Substitutions in a nanobody designed against Bacillus subtilis OhrB

The target is the organic hydroperoxide resistance protein OhrB from Bacillus subtilis.

Target sequence: ALFTAKVTARGGRAGHITSDDGVLDFDIVMPNAKKEGQTGTNPEQLFAAGYAACFGGALEHVAKEQNIEIDSEIEGQVSLMKDESDGGFKIGVTLVVNTKDLDREKAQELVNAAHEFCPYSKATRGNVDVKLELK

Starting nanobody (VHH), numbered sequentially along the chain: QVQLVETGGGLVQPGGSLRLSCTASGFTIDDYTMNWVRQAPGKGLEWLSGIRKFSSNTYYADSVKGRFTISRDNAKNTLYLQMNSLQPDDTAVYFCAREEVTFLDSEIDYWGQGTQVTVSS

Predicted starting complex, target first:
């Protein structure tokens, strides 16, 4: 392994997370149970943050392979949904990609290539419904 | 059996202070987010404050922020509400409440019997 991130969660969706290096130190607060004055994140937001950051890096990488310097913004949208197949829950993902001034046809090509390269895209392929939207 | 028993209410003059206690039995208080809620005469329930499970993180309604302090003593399995600068409109029955968490939501699943606080000259 190139490196390993370690995060400990206690108390589930109403608990707390701490990374071993202290960079992550957040309450987990369910959006629909949030009290006045309470702040925190949730598992869907954390997934969205990681995927958006990872995808942005993958997009820069594939663009550089074509000698293109890209300025992009990735909005990760992670929805918690009911899973009709087993009565449980699952997630869906939409990545909204803004490539600014880049030609639209080229942007779509790079986004598709980034989706093949991105480790999060590889991890979700064949299981999570991931939609790519070019802004 | 899960039980929550509030004590420490009473009559106090405006500007005074009281500390409420809530002793829990049948569960470990640190394992749950705990709340204080009050009901003034003729009014609905008003959530006041909470303290998160497994941590010292606390949160307050704007109406009591800066005057009330929630705390927990895990060794005594007891929740506290320190109330300062009390005014007549703080007169209410005060309840200790346990918050139960589901996968998507939370709710109060157990309430204490309540303790009366009266702020009057």
């Amino acid at each position: 392994a190139l490196f390993t991130a370690k995060v400990t969660a206690r108390g589930g969706r109403a608990g707390h997370i701490t990374s071993d290096d202290g960079v992550l130190d957040f309450d987990i607060v369910m959006p629909n149970a949030k009290k006045e004055g309470q702040t925190g994140t949730n598992p869907e937001q954390l997934f969205a943050a990681g995927y958006a950051a990872c995808f942005g890096g993958a997009l820069e990488h594939v663009a550089k392979e074509q000698n293109i310097e890209i300025d992009s913004e990735i909005e990760g949208q992670v929805s918690l949904m009911k899973d009709e197949s087993d009565g449980g829950f699952k997630i869906g993902v939409t990545l909204v990609v803004n490539t600014k001034d880049l030609d639209r046809e080229k942007a779509q090509e790079l986004v598709n290539a980034a989706h093949e390269f991105c480790p999060y895209s590889k991890a979700t392929r064949g299981n999570v419904d991931v939609k790519l939207e070019l802004k | 059996q899960v039980q929550l028993v509030e004590t420490g209410g009473g009559l106090v003059q405006p500007g005074g202070s009281l500390r409420l206690s809530c002793t829990a039995s049948g569960f470990t208080i640190d394992d749950y987010t705990m709340n204080w809620v009050r009901q003034a005469p003729g009014k609905g329930l008003e959530w006041l404050s909470g303290i998160r499970k497994f941590s010292s993180n606390t949160y307050y309604a704007d109406s009591v922020k800066g005057r009330f302090t929630i705390s927990r003593d895990n060794a005594k399995n007891t929740l506290y509400l320190q109330m300062n600068s009390l005014q007549p409109d703080d007169t209410a029955v005060y309840f200790c409440a346990r918050e139960e968490v589901t996968f998507l939501d939370s709710e109060i699943d157990y309430w204490g019997q309540g303790t009366q606080v009266t702020v009057s000259s």

All structures and effects on binding are computed, not measured, and reflect how a structure prediction model rates the interface.

Design 1. The binder substitutions Asp105Leu and Ser106Met, both in CDR3, come out ahead of the starting nanobody in the prediction. Ser106 only grazes target Ala33 and Lys35, whereas Met106 packs against target Met30 and Ala33. Position 105 stays peripheral, exchanging faint contact with target Asn32 and Ala33 for faint contact with Met30. Binder Arg52 also gains a hydrogen bond to target Gln38. Better cover of a nonpolar patch on the target loop is a plausible explanation, and the design becomes the baseline.

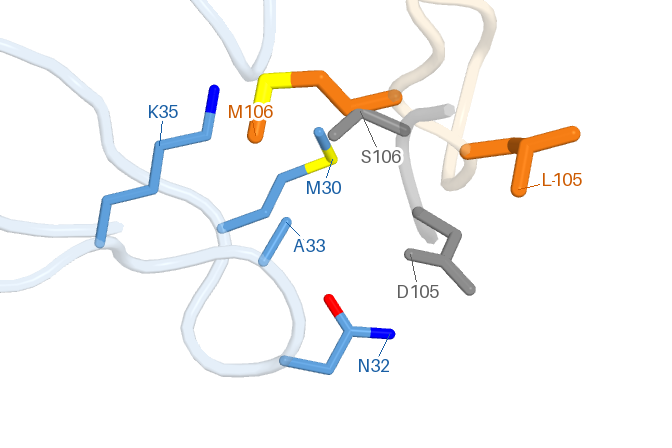
Ser106Met and Asp105Leu are shown with target Met30, Asn32, Ala33 and Lys35, with old side chains in gray, new ones in orange and target residues in blue. These views use one predicted model apiece and draw its polar contacts as dashes; the description keeps to bonds found in a majority of the models.

Design 2. Met106Ile is level with the baseline in the prediction. Isoleucine rests against target Met30 and Ala33 as methionine does, suggesting that either hydrophobic shape suits this patch. The hydrogen bond from binder Arg52 to target Gln38 disappears at no evident cost. The baseline keeps Met106.

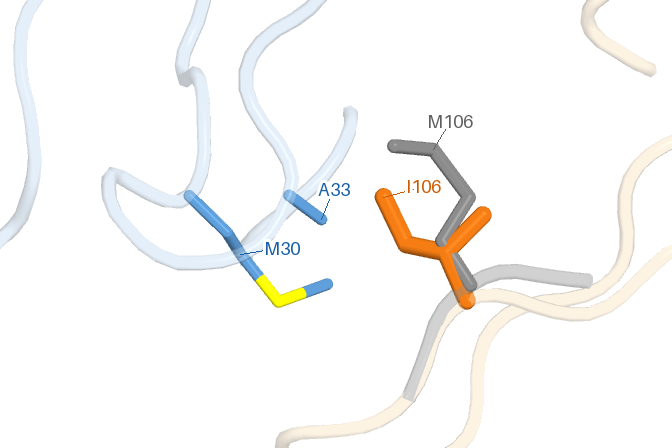
Met106Ile is shown with target Met30 and Ala33.

Design 3. Combining Lys53Arg in CDR2 with Leu105Asp makes no clear difference to the calculation. Lys53 lies at the edge of contact with target Gly11, Ala14 and Gly15, while Arg53 packs against Gly11 and Ala14 and hydrogen-bonds to their backbone. Aspartate at 105, like leucine, only brushes target Met30, which may explain why the charge is tolerated. Neither substitution is kept.

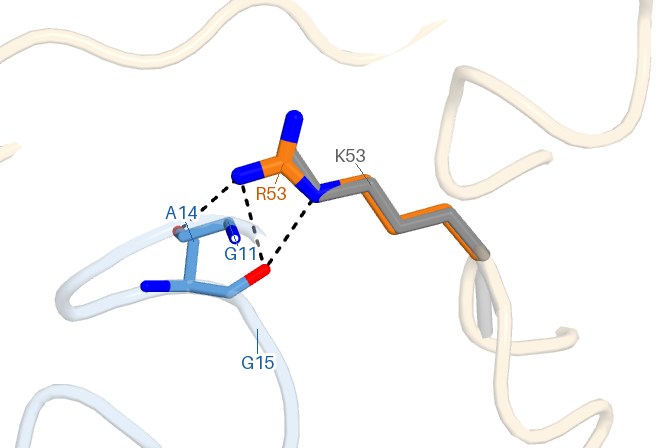
Lys53Arg is shown with target Gly11, Ala14 and Gly15.

Design 4. Lys53Arg together with Val101Phe in CDR3 is neither favored nor disfavored by the calculation. Arg53 again reaches the target backbone, and Phe101 adds target Arg13 to valine's contacts with Ala14 and Met30. Binder Asp31 gains a salt bridge with target Arg10, but binder Arg52 loses its hydrogen bond to the backbone of target Ala14, and binder Tyr59 shifts from target Lys35 and Gly37 to Glu36. These gains and losses may cancel. The baseline stands.

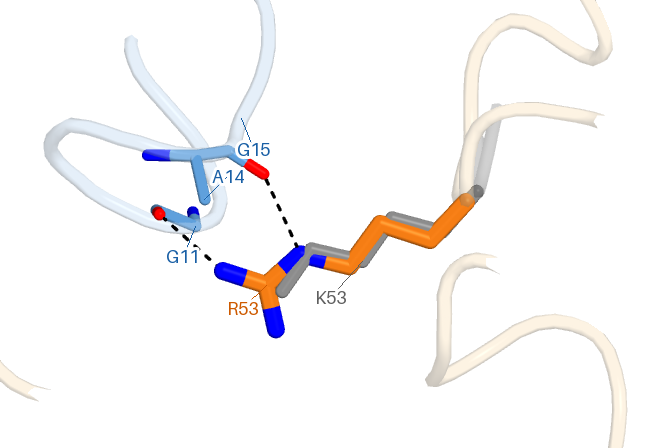
The Lys53Arg site appears beside target Gly11, Ala14 and Gly15.

Design 5. On its own, Lys53Arg ties with the baseline in the prediction. The guanidinium group is a good donor for backbone carbonyls, and hydrogen bonds to target Gly11 and Ala14 replace lysine's marginal contact. Other contacts lapse, including that of binder Val101 with target Met30, so added hydrogen bonds need not yield a net gain. Lys53 is retained.

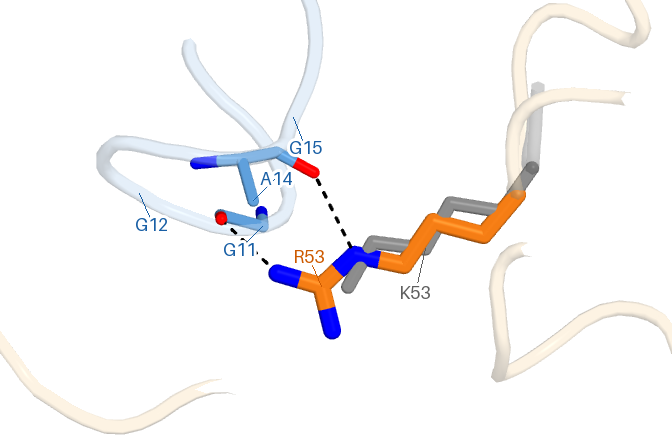
Lys53Arg is shown with target Gly11, Gly12, Ala14 and Gly15.

Design 6. Met106Ser falls far behind in the prediction. Methionine's packing against target Met30 and Ala33 is removed, and the nanobody can no longer be placed reliably on the target. Because Leu105 is still present, the result suggests that this baseline depends on a sizable nonpolar side chain at 106. Met106 stays.

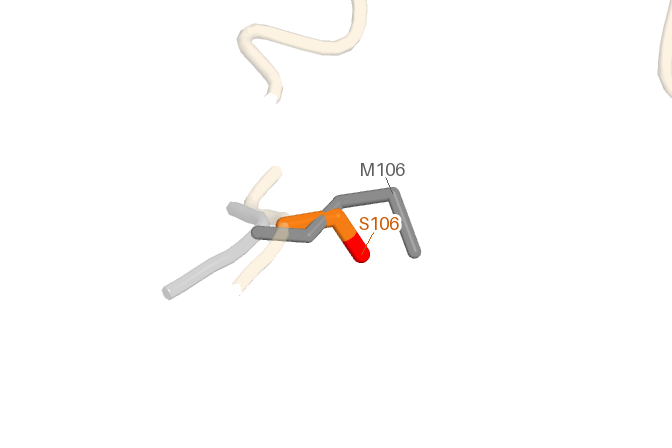
Met106Ser is shown with the old binder laid onto the new pose and no target residue near enough to draw.

Design 7. The calculation strongly disfavors Ser55Glu in CDR2. In the baseline, Ser55 sits against target His16 and hydrogen-bonds to target Asp27, both on strands. The variant has no dependable pose to inspect, but glutamate is longer, lacks the hydroxyl donor and would bring a negative charge toward Asp27, any of which could account for the loss. The baseline is unchanged.

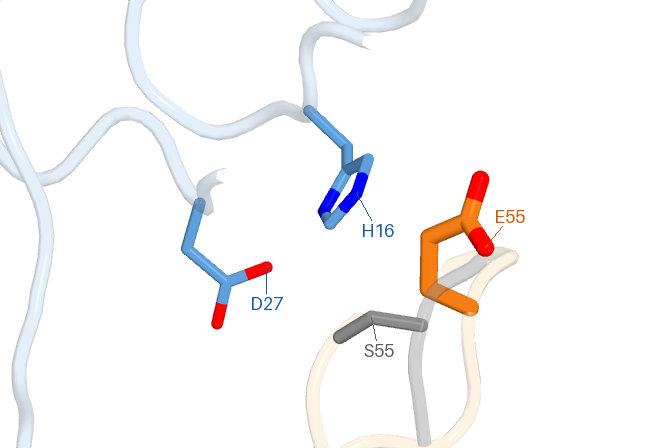
Ser55Glu is shown with target His16 and Asp27.

Design 8. A design carrying Thr28Pro in CDR1, Lys53Arg in CDR2, and Thr102Gly and Met106Ser in CDR3 comes out behind in the prediction. Binder positions 28 and 102 make no persistent target contact before or after. Arg53 forms its backbone hydrogen bonds, but Ser106 leaves target Met30 and only skims Ala33, and binder Arg52 loses its salt bridge with target Asp27. Lost packing may contribute, as may the effects of proline and glycine on loop shape. None of the substitutions is kept.

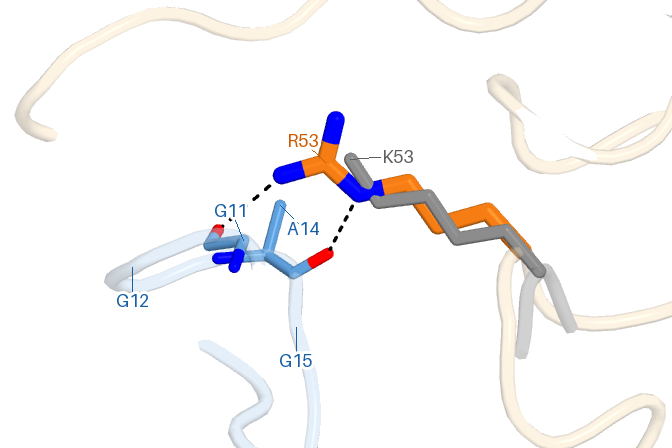
Target Gly11, Gly12, Ala14 and Gly15 are drawn around Lys53Arg.

Design 9. Ser55Tyr with Leu105Tyr is disfavored by the calculation. Large rings replace a serine that engages target His16 and Asp27 and a leucine that hardly reaches target Met30, and the resulting pose is uncertain. Crowding at 55 would agree with the glutamate result, although Tyr105 may also play a part. The baseline is retained.

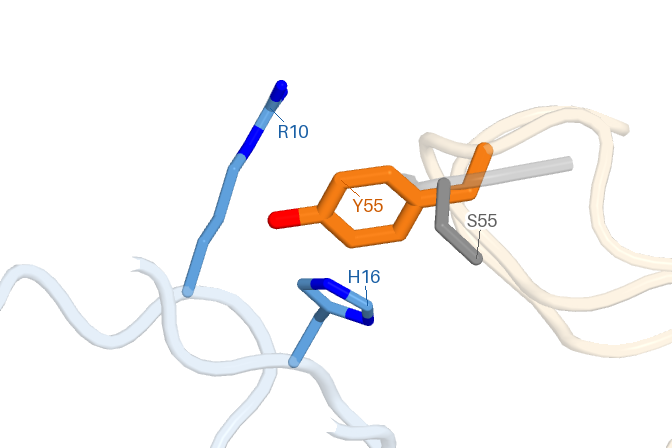
Ser55Tyr is shown with target Arg10 and His16, with the old binder laid onto the new pose.

Design 10. With Thr33Asp in CDR1, Lys53Arg, Val101Phe and Met106Ser, the nanobody comes out ahead in the prediction. Arg53 hydrogen-bonds to the backbone of target Gly11 and Ala14, Phe101 extends to target Arg13, and binder Leu104 gains a backbone hydrogen bond to target Asn32. Against this, Ser106 gives up methionine's packing, and binder Arg52 loses its salt bridge with target Asp27 and its hydrogen bonds to Ala14 and Gln38. Asp33 is the only substitution not seen earlier, yet like threonine it has no steady target contact. The contacts therefore do not explain the gain, or why Ser106 is acceptable in this combination. All four substitutions enter the baseline.

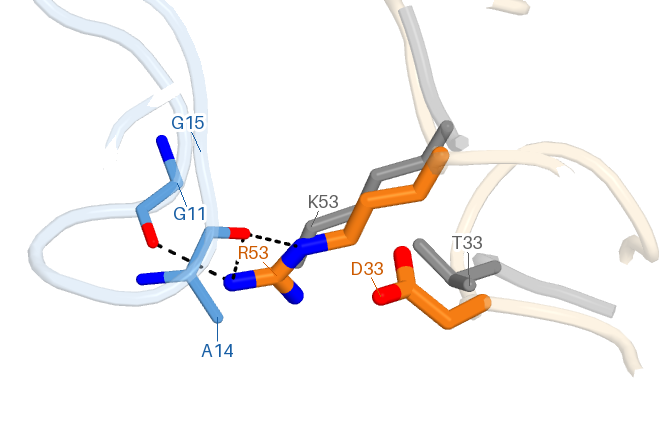
Lys53Arg and Thr33Asp are shown with target Gly11, Ala14 and Gly15.

Design 11. Arg52Lys and Asn57Tyr in CDR2, with Glu99Asp and Phe101Trp in CDR3, put the design far behind in the prediction. In the baseline, Arg52 hydrogen-bonds to the backbone of target Gly15 and Ile28, Asn57 hydrogen-bonds to target Asp27, Glu99 forms a salt bridge with target Lys35, and Phe101 lies against target Arg13, Ala14 and Met30. No trustworthy pose emerges for the variant. Lysine and aspartate preserve charge but shorten reach, and the larger aromatics may not fit, though these effects cannot be separated. The design is set aside.

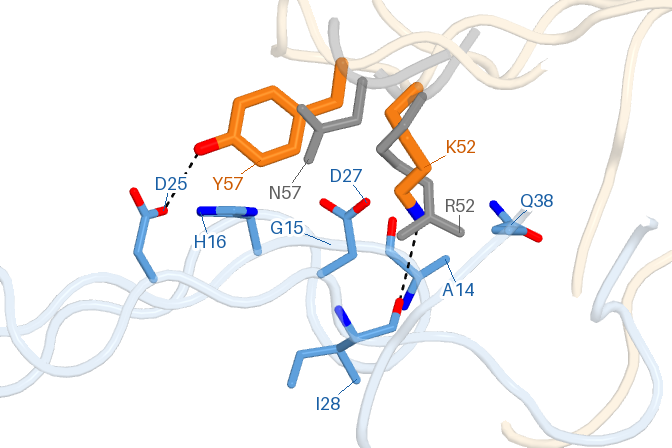
Arg52Lys and Asn57Tyr are shown with target Ala14, Gly15, His16, Asp25, Asp27, Ile28 and Gln38.

Design 12. Ser55Gln and Asn57His, combined with Phe103Tyr and Leu104Ile in CDR3, are slightly disfavored by the calculation. Gln55 still touches target His16 but loses the hydrogen bond to target Asp27, while His57 preserves its own. Tyr103 and Ile104 remain against target Phe89 but lose target Arg13 and Leu80, respectively. Binder Arg53 loses its backbone hydrogen bonds, whereas binder Arg52 recovers its salt bridge with target Asp27. Such partial compensation may keep the penalty small. The baseline stands.

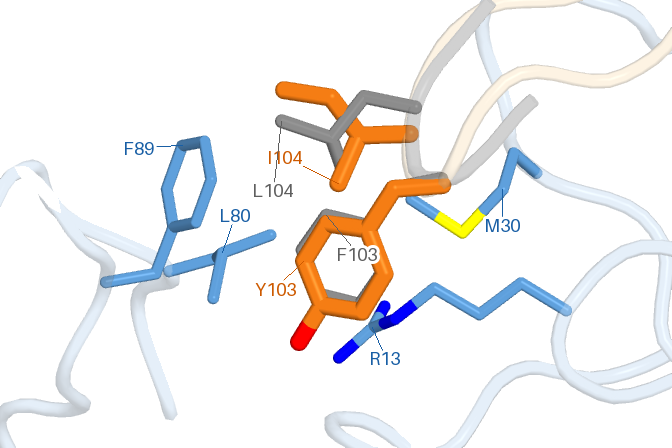
Leu104Ile and Phe103Tyr are shown with target Arg13, Met30, Leu80 and Phe89.

Design 13. Ser56Gly in CDR2 is favored by the calculation. Neither residue makes lasting contact with the target, so the contacts offer no explanation. Glycine permits backbone angles that are unfavorable for serine and might ease the turn between binder Ser55 and Asn57, which both engage target Asp27. Gly56 joins the baseline.

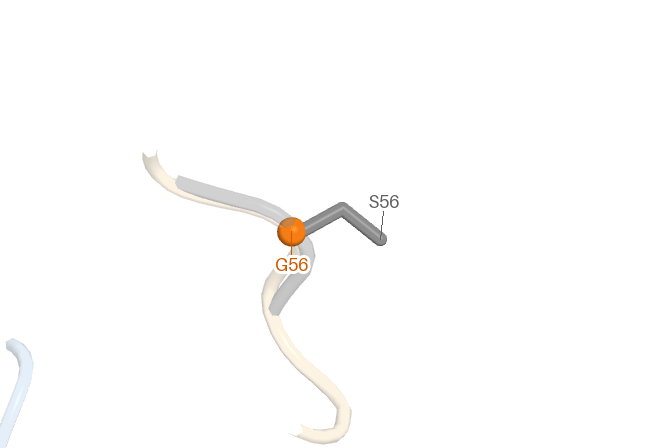
Ser56Gly is shown with no target residue near enough to draw.

Design 14. Phe101His leaves the prediction essentially unchanged. In this baseline Phe101 packs only against target Ala14, and histidine keeps that contact while adding target Met30. Binder Arg53 meanwhile stops packing against target Ala14. The site appears to accept a smaller, more polar ring, but the baseline keeps Phe101.

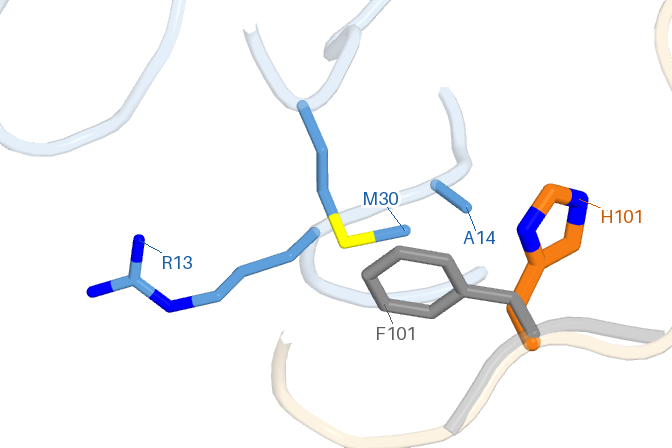
Phe101His is shown with target Arg13, Ala14 and Met30.

Design 15. Ser55Ile paired with Phe101Asp comes out far behind in the prediction. Ile55 still packs against target His16, but its side chain cannot hydrogen-bond to target Asp27. Asp101 stays beside target Ala14, placing a charge against a nonpolar group. Binder Arg52 also trades its backbone hydrogen bond from target Gly15 to Ala14 and regains the salt bridge with Asp27. Either substitution could be responsible, although the result matches the other designs that enlarge position 55. Neither is kept.

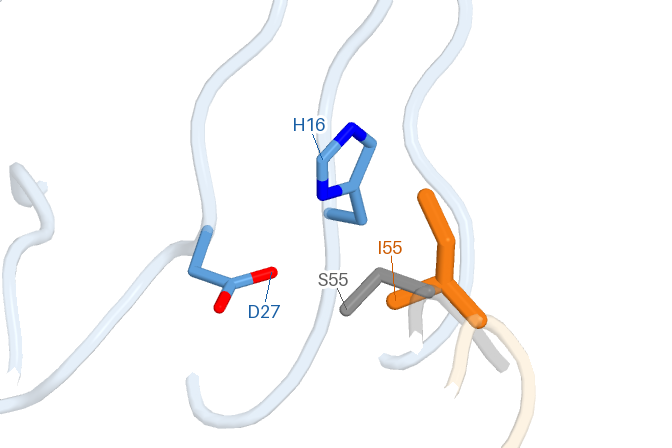
Ser55Ile is shown with target His16 and Asp27.

Design 16. For Phe103Gln, the calculation finds no appreciable change. Phe103 packs against target Arg13 and Phe89, whereas glutamine holds no consistent contact. This packing apparently contributes less than the size of the ring would suggest. Phe103 is retained.

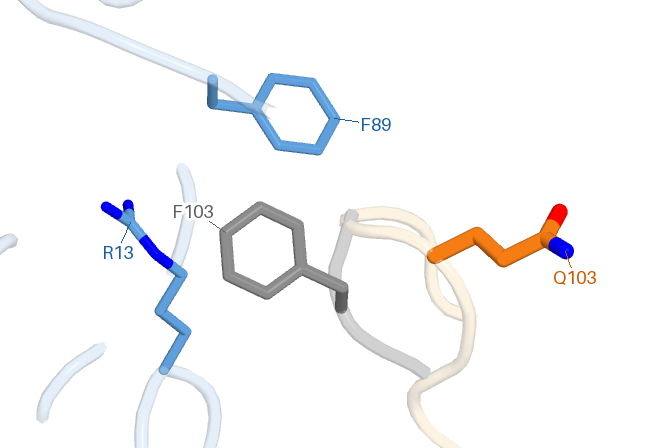
Phe103Gln is shown with target Arg13 and Phe89.

Design 13 ranks highest in the series and comes out far ahead of the starting nanobody in the prediction, with moderate confidence in its modelled interface. It carries Thr33Asp, Lys53Arg, Ser56Gly, Val101Phe and Asp105Leu, and position 106 has returned to serine.

Final sequence: QVQLVETGGGLVQPGGSLRLSCTASGFTIDDYDMNWVRQAPGKGLEWLSGIRRFSGNTYYADSVKGRFTISRDNAKNTLYLQMNSLQPDDTAVYFCAREEFTFLLSEIDYWGQGTQVTVSS

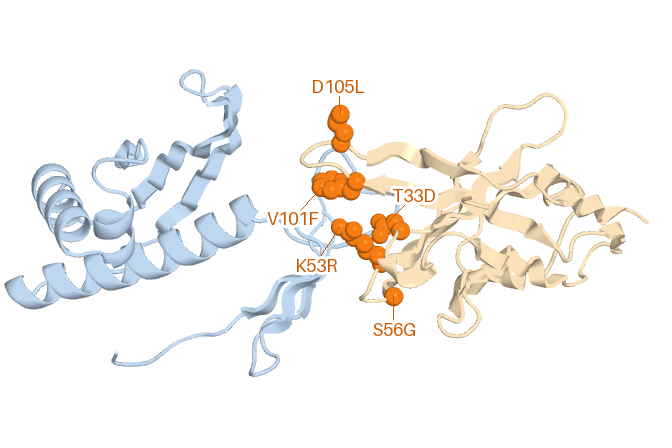
The final complex is shown with the target in pale blue, the binder in pale orange and the side chains that differ from the start as orange spheres.

Against this surface of OhrB, the predictions favor a binder with a closely fitted, largely polar CDR2. Ser55 and Asn57 supply compact hydrogen-bonding groups for target Asp27, with glycine between them. Arg52 reaches the backbone of target Gly15 and Ile28, and Phe54 covers target Arg10 and Gly11. Arg53 adds backbone hydrogen bonds but gives no predicted gain alone. Binder Glu99 pairs with target Lys35, against which binder Trp47 and Tyr59 pack, and binder Leu104 provides nonpolar contact with target Phe89.

Other CDR3 positions appear more permissive: valine, phenylalanine or histidine serves at 101, phenylalanine or glutamine at 103, and leucine or aspartate at 105. Methionine or isoleucine at 106 suits target Met30 and Ala33, while serine there comes out ahead only alongside binder Asp33, Arg53 and Phe101. The predictions argue most consistently against a larger or acidic side chain at 55. They also disfavor aspartate at 101 and disturbance of Arg52, Asn57 and Glu99, although that evidence comes only from combined substitutions.